Mutating a nanobody against an XRE family regulator

The binder covers one face of a helix and the loop that follows it, with a few contacts farther along the chain. This surface belongs to the target, a DNA-binding XRE family transcriptional regulator from Methylovirgula ligni. No binder here has been made or tested, and all structures and outcomes are computed.

Target sequence: MTSSRSRSTGLRTKDQIQLAFGRRLKTLRHAQGWNQEDFASKIEMSVDAVSSMERGKTFASLETLSRIAATLKTEISTLFEFDVDRRGTHLRAIEALLKNQPSEVAEAAEKQIRLLVDFVTQLKR

Starting nanobody (VHH) sequence: EVQLVESGGGLVQAGGSLRLSCVASGITISGGQLAWYRQPPGNERDWVATIDDDDTYYADSVKGRFTVSRDNAKNTLYLQMNSLEPEDTATYYCWDAKRKIWGQGTLVTVSS

The two are predicted to dock like this:
């Protein structure tokens, strides 16, 4: 029932946003090599507070968001890039294949992708 | 006394696969937060993947190609690397987040 996020449709509920935010924090923390104690210390929160945010039980204040972004040396917007899923990974791979190609190659690739999408859509009805 | 020892690196052609192992001694790794990092020649060490309890996390550059896993019976962390590209060439390190220890590293070279 929860697949609508990858389809760029419908509004997320508050709970869905908190779960997505918590998972995003875990990913960013793991990228730094930190455990929850490290992260809590760096953002001046208790381990319980960090754990609660990461499990989607609580949300961060604007002040907390600013401190997290500063600690991670990134922008607040990065904390909300929830939708890096398997589809997004494939889209980035396609972009990489075409990034340094002449425009003629990119145009041809677009045509092939359109045909594939149309064909698959017709099969599903 | 407490060590992480990586193995399985080597020379492989682009498109190929390798499986890296990180064997822990002096500690039990079950349930822990363990990670793989890599350091490309002349560059900084980059995060690759983490297993934390049973959950896995991946850097964008390796999603869909690499899989991290853990065998508690063998006290070993694995990294399965598929569809290897020359840009994956690096020394790969195992990391234990609780104890703040690194392995010695294993070199992976991907040739075209």
């Amino acid at each position: 029932m929860t697949s609508s996020r990858s389809r760029s449709t419908g509004l997320r509920t508050k709970d869905q946003i908190q779960l997505a935010f918590g998972r995003r924090l875990k990913t960013l923390r793991h990228a730094q090599g930190w455990n929850q104690e490290d992260f809590a210390s760096k953002i001046e929160m208790s381990v319980d507070a960090v754990s609660s945010m990461e499990r989607g039980k609580t949300f961060a204040s604007l002040e907390t968001l600013s401190r997290i972004a500063a600690t991670l040396k990134t922008e607040i917007s990065t904390l909300f890039e929830f939708d890096v899923d398997r589809r997004g990974t494939h889209l980035r791979a396609i972009e990489a294949l075409l990034k340094n190609q002449p425009s003629e190659v990119a145009e041809a690739a677009e045509k092939q992708i359109r045909l594939l999408v149309d064909f698959v859509t017709q099969l599903k009805r | 006394e407490v060590q992480l020892v990586e193995s399985g690196g080597g020379l492989v052609q682009a498109g190929g696969s390798l499986r890296l192992s990180c064997v822990a001694s002096g500690i039990t790794i079950s349930g822990g937060q363990l990670a793989w990092y890599r350091q490309p020649p002349g560059n900084e060490r980059d995060w690759v993947a983490t297993i934390d309890d049973d959950d896995t996390y991946y850097a964008d550059s390796v999603k869909g190609r690499f899989t991290v896993s853990r065998d508690n019976a063998k006290n070993t962390l694995y990294l399965q690397m598929n569809s290897l590209e020359p840009e994956d060439t690096a020394t790969y390190y195992c990391w234990d987040a609780k104890r703040k220890i690194w392995g010695q590293g294993t070199l992976v070279t991907v040739s075209s």

Numbering runs sequentially along each chain, not by an antibody scheme. At the start, binder Q33 in CDR1, T50, D52 and Y57 in CDR2, and framework W47 surround target H30. Binder Y37 and W95 hydrogen-bond to the backbone of target G33, while binder D60 and K100 form salt bridges with target R92 and D38. Each design is built from and compared with the working design, the best so far, which changes only where stated.

1. What does Y57->F + K100->G do to binding? Result: It is predicted to impair binding severely. Binder Y57, which lies against target K26, T27 and H30, loses its hydroxyl, and glycine in CDR3 cannot replace the salt bridge to target D38. No reliable binding arrangement emerges, so the new contacts are unknown.

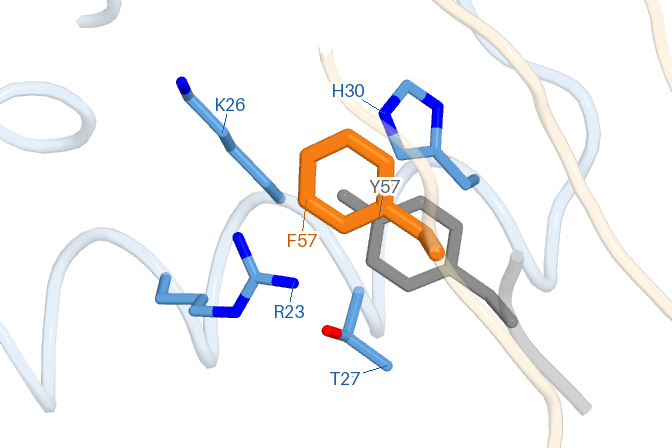
Y57->F beside target R23, K26, T27 and H30, with the old side chain gray, the new one orange and target residues blue. Only one of the repeated predictions is pictured each time, with dashes for its possible hydrogen bonds; some don't hold up in repeat predictions, and the text doesn't count them.

2. Would T50->K + Y57->Q strengthen the grip? Result: No, the predicted grip is far weaker. Both original CDR2 residues rest on target H30, and the model cannot place the variant with confidence. Lysine may be too long or too positive here, and glutamine gives up the ring's broad packing surface.

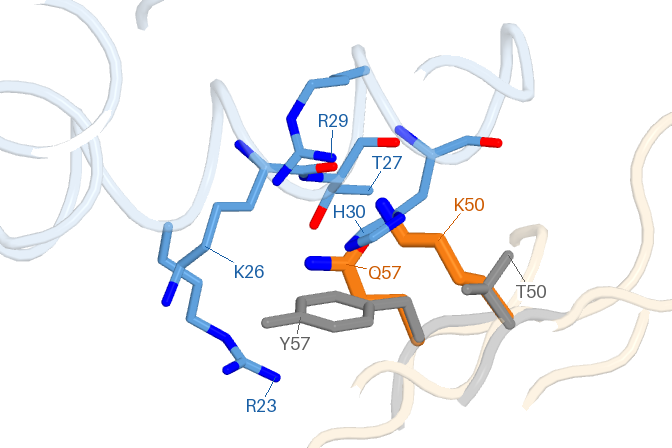
T50->K + Y57->Q overlaid on the earlier design's pose, near target K26, T27, R29 and H30.

3. Does the nanobody bind better with T50->E + Y57->R? Result: No, much worse in the prediction, which settles on no dependable pose. Glutamate may crowd target H30, while arginine would bring positive charge toward target K26. Neither charge at binder position 50 has helped, though each comes with loss of the ring at 57.

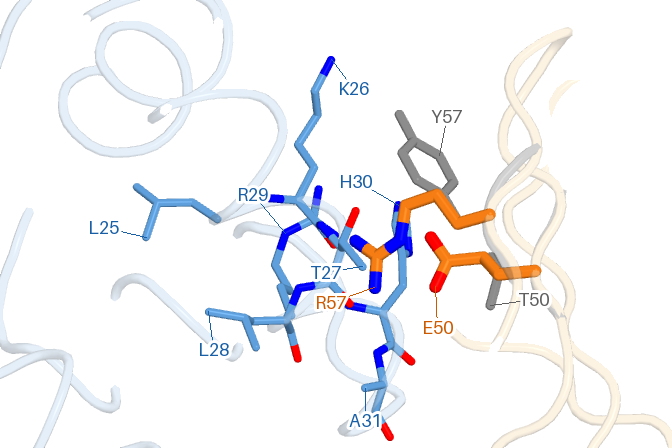
T50->E + Y57->R overlaid on the earlier design's pose, near target K26, T27, R29 and H30.

4. Does D52->F + W95->F weaken or strengthen the grip? Result: It weakens the modelled grip greatly, leaving the binder's placement uncertain. Binder D52 hydrogen-bonds to target H30, and W95 in CDR3 to the backbone of target G33. A phenylalanine side chain can make neither bond, which may explain the loss.

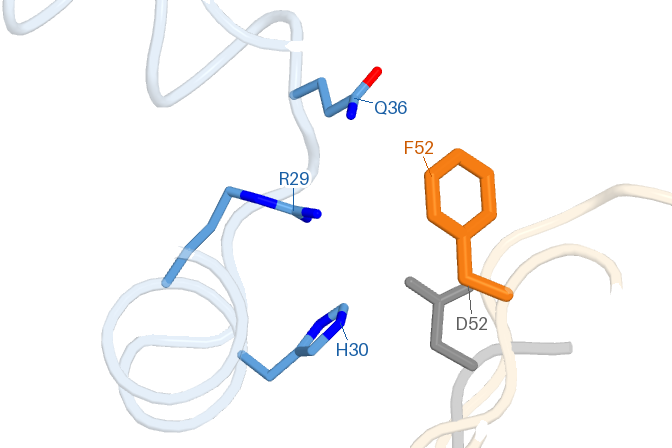
D52->F beside target R29, H30 and Q36.

5. Does T50->Q + D52->G damage binding? Result: It does; predicted binding suffers. Glutamine lengthens one binder side chain touching target H30, and glycine removes another along with its hydrogen bond. The fit around the histidine may be disturbed, but there is no trustworthy structure to confirm this.

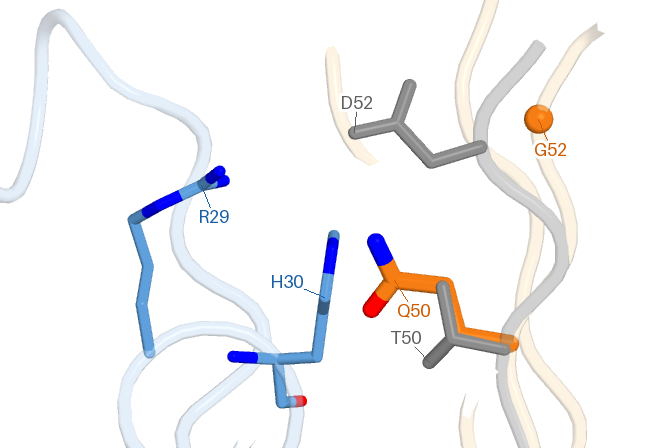
T50->Q + D52->G overlaid on the earlier design's pose, near target R29 and H30.

6. Should we worry that D55->E + Y57->F might wreck binding? Result: No, it is expected to enhance binding, and this becomes the working design. Binder D55 in CDR2 has no lasting contact, whereas the longer E55 forms salt bridges with target R23 and K26. F57 keeps the tyrosine's packing and adds target R23. Extra reach toward positive charge plausibly helps, though the mutations are not separated. Tolerance of F57 here points suspicion in design 1 toward K100->G.

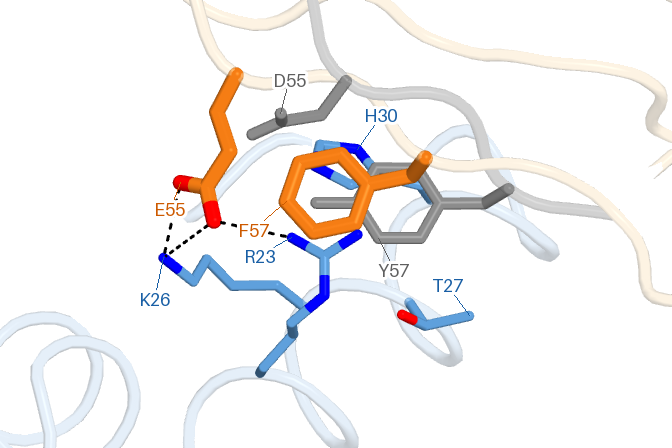
D55->E + Y57->F beside target R23, K26, T27 and H30.

7. What does D52->Q + F57->L do to binding? Result: It impairs predicted binding. In the working design, binder D52 forms a salt bridge with target R29 and rests on H30; neutral glutamine only grazes them. Leucine no longer reaches target R23, which also loses its bonds to binder E55 and the T56 backbone. A new salt bridge from binder E85 to target R86 evidently does not compensate.

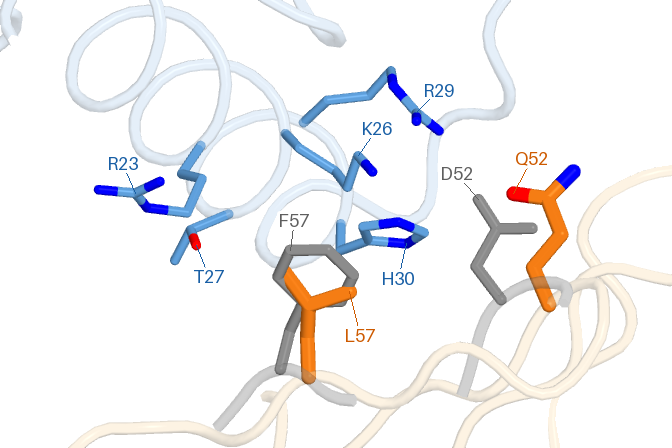
D52->Q + F57->L beside target R23, K26, T27, R29 and H30.

8. Would F57->H + K98->R strengthen the grip? Result: No, the computed grip weakens. The smaller, more polar ring keeps target K26 and H30 but loses R23 and T27, and binder E55 and Q33 lose bonds to target R23 and H30, respectively. In CDR3, arginine merely brushes target N35, as lysine does, so position 57 seems the likelier cause.

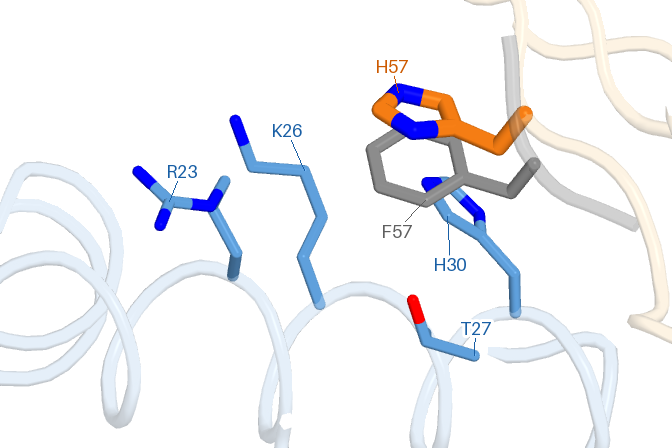
F57->H beside target R23, K26, T27 and H30.

9. Does the nanobody bind better with W95->T + A97->R? Result: No, it is predicted to bind far worse. In CDR3, threonine loses the tryptophan's now faint contact with target G33, while arginine presses against that glycine more than alanine does. Binder Q33 loses its hydrogen bonds to target R29 and H30, and binder R65 approaches the like-charged target R86. These scattered changes suggest that the binder shifts.

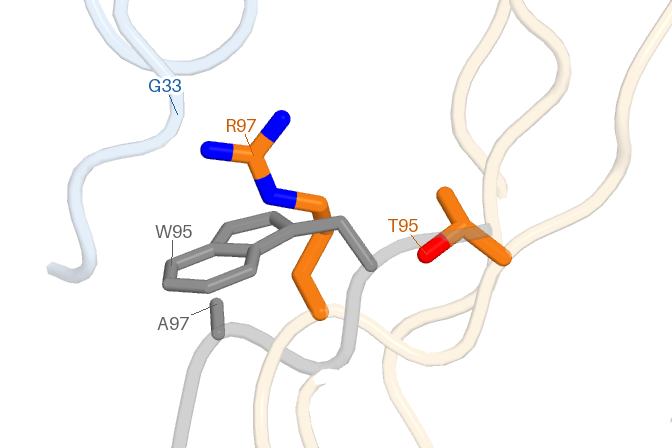
W95->T + A97->R beside target G33.

10. Does E55->H + F57->W weaken or strengthen the grip? Result: It weakens the predicted grip sharply, and no convincing pose is found. Histidine lacks the negative charge that pairs binder position 55 with target R23 and K26. Tryptophan may also be too bulky for the place phenylalanine fills along the helix.

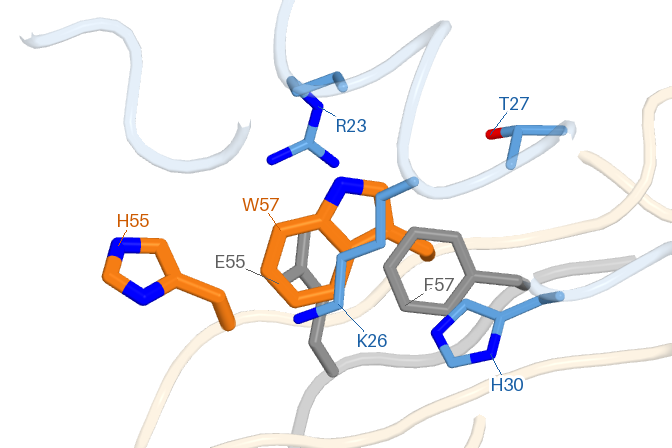
E55->H + F57->W beside target R23, K26, T27 and H30.

11. Does Q33->R + T50->V damage binding? Result: It does; modelled binding suffers badly. Binder R33 keeps the contacts with target N35 and the W34 backbone, but gives up glutamine's hydrogen bonds to target R29 and H30 and puts positive charge beside R29. Valine still touches target H30, while binder K100 parts from target D38. Repulsion at position 33 is a plausible contributor.

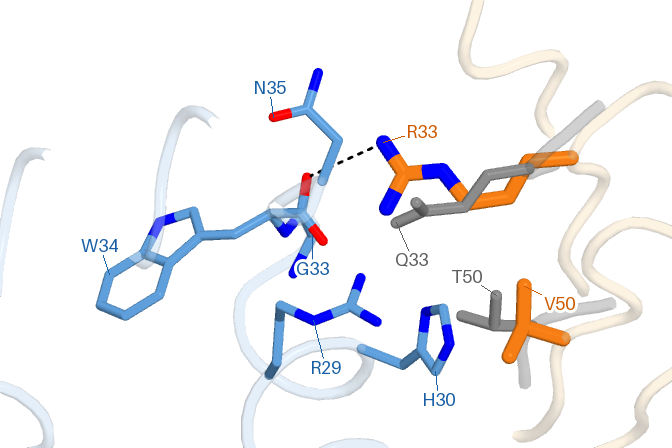
Q33->R + T50->V beside target R29, H30, G33, W34 and N35.

12. Should we worry that D52->G + K100->S might wreck binding? Result: Yes, binding is predicted to worsen greatly. The mutations remove the binder charges that pair with target R29 and D38, and the complex can no longer be modelled reliably. The salt bridges probably help hold it in place, though their shares are unknown.

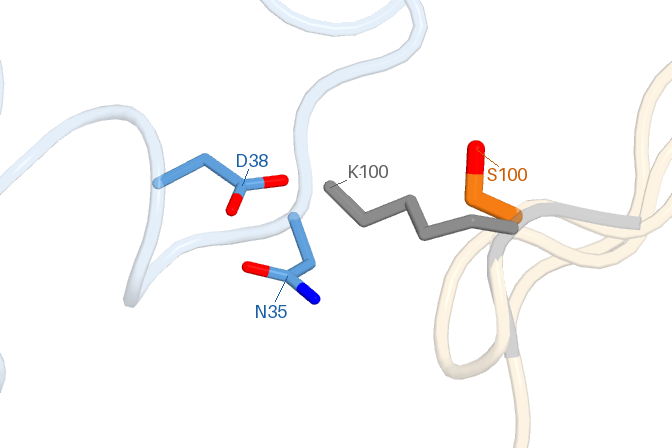
K100->S overlaid on the earlier design's pose, near target N35 and D38.

13. What does F57->L + K98->F do to binding? Result: It is expected to impair binding. Binder F98 makes firmer contact with target N35 than lysine does, but L57 loses target R23 and T27, and the binder's T56 backbone lets go of R23. As in design 7, leucine seems a poor substitute for a flat ring along this helix.

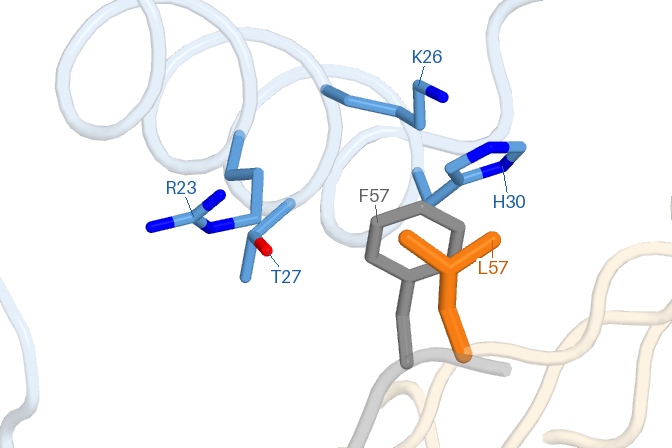
F57->L beside target R23, K26, T27 and H30.

14. Would G32->L + T50->S strengthen the grip? Result: Yes, it strengthens predicted binding and becomes the working design. Serine keeps the packing on target H30 and adds a hydrogen bond, perhaps because losing a methyl group lets its hydroxyl turn toward the ring. Binder E55 gains packing on target K26, while binder W47 leaves target T27. Position 32 in CDR1 has no persistent contact before or after, but an indirect contribution cannot be excluded.

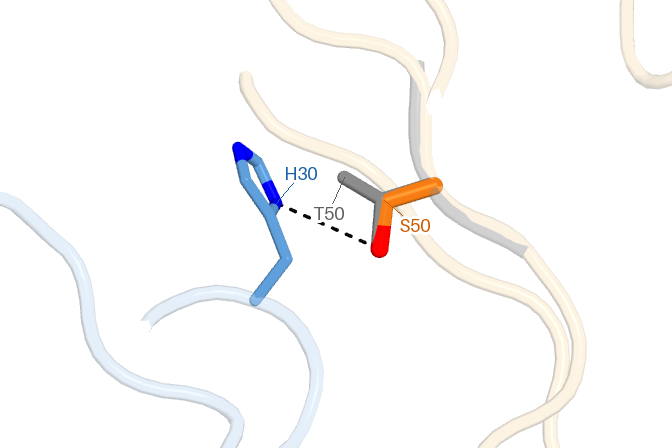
T50->S beside target H30.

15. Does the nanobody bind better with Q33->L + W95->L? Result: No, predicted binding is far worse. Binder L33 still touches target H30 but cannot make glutamine's hydrogen bonds to target R29, H30 and the W34 backbone. Binder L95 loses the light touch on target G33, and binder S50 loses its bond to target H30. The missing polar network probably matters.

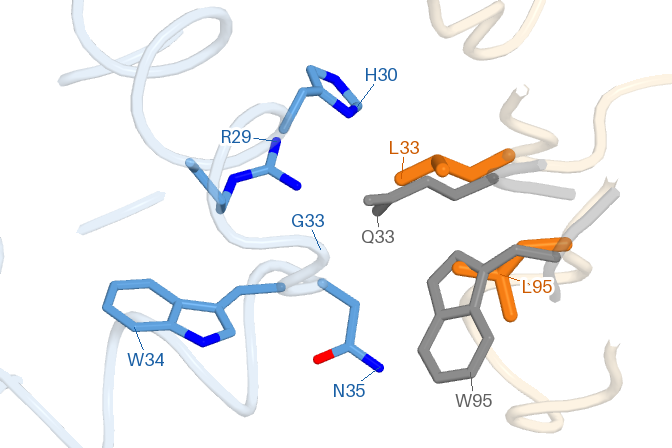
Q33->L + W95->L beside target R29, H30, G33, W34 and N35.

16. Does S50->A + F57->W weaken or strengthen the grip? Result: It weakens the computed grip by a wide margin. Alanine touches target H30 but has no hydroxyl to bond with it. Tryptophan loses target T27, and binder E55 and T56 lose their bonds to target R23, suggesting that the larger ring displaces its CDR2 neighbors.

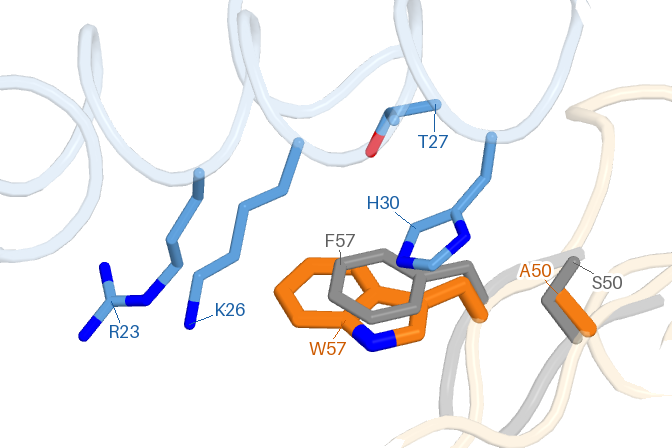
S50->A + F57->W beside target R23, K26, T27 and H30.

17. Does S50->T + F57->Y damage binding? Result: It does; predicted binding declines with both starting residues restored. Threonine packs against target H30 without serine's hydrogen bond. Tyrosine gains a hydrogen bond to target K26 but loses R23, and binder E55 loses its salt bridge to that arginine. An added hydrogen bond may not repay the contacts lost around it.

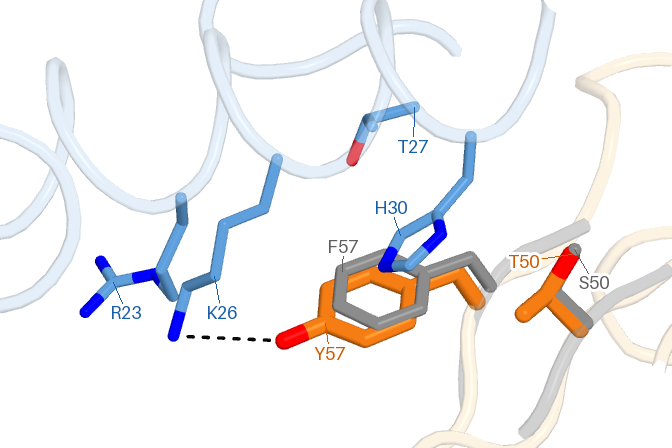
S50->T + F57->Y beside target R23, K26, T27 and H30.

18. Should we worry that D52->Y + F57->W might wreck binding? Result: Yes, binding is expected to be much worse, with no clear placement on the target. Tyrosine removes the binder's negative charge beside target R29, and both mutations add bulk near target H30. Lost charge pairing and crowding are both plausible causes.

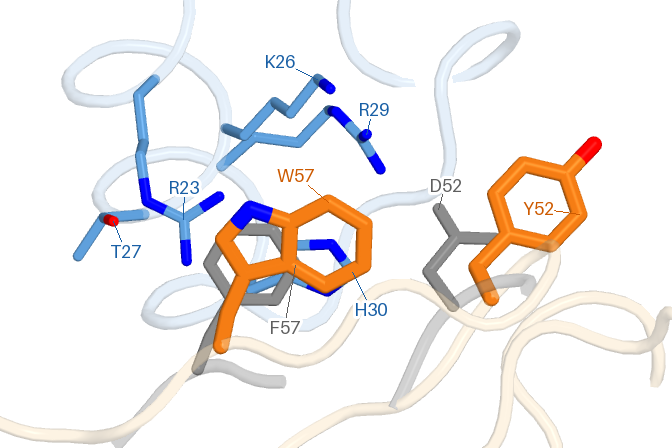
D52->Y + F57->W beside target R23, K26, T27, R29 and H30.

The best overall is design 14, carrying G32->L + T50->S + D55->E + Y57->F. It is predicted to bind far better than the start, although its modelled interface is only moderately certain.

Final sequence: EVQLVESGGGLVQAGGSLRLSCVASGITISGLQLAWYRQPPGNERDWVASIDDDETFYADSVKGRFTVSRDNAKNTLYLQMNSLEPEDTATYYCWDAKRKIWGQGTLVTVSS

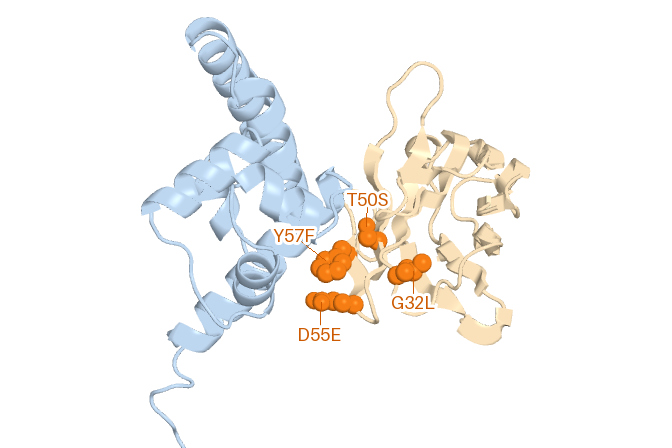
The final complex, with the target pale blue, the binder pale orange and side chains that differ from the start as orange spheres.

What does this target want from a binder? Because every mutation comes paired with another, preferences at single positions remain inferences. The predictions favor a close fit around target H30: a small hydroxyl-bearing serine at binder position 50, a glutamine at 33 that also bonds to target R29 and the W34 backbone, and packing from binder W47. At 57 they favor phenylalanine, a flat nonpolar ring spanning target R23, K26, T27 and H30, with the binder's T56 backbone bonded to R23.

Around this core they favor complementary charges: binder D52 for target R29, the longer E55 for target R23 and K26, and K100 for target D38. Binder D60, never mutated, pairs with target R92.

They disfavor long or charged side chains at binder position 50, arginine or leucine at 33, removal of the charges at 52, 55 or 100, and larger, smaller or more polar replacements for F57. Every design that replaces binder W95 also fares poorly, so it is safer kept despite its slight contact.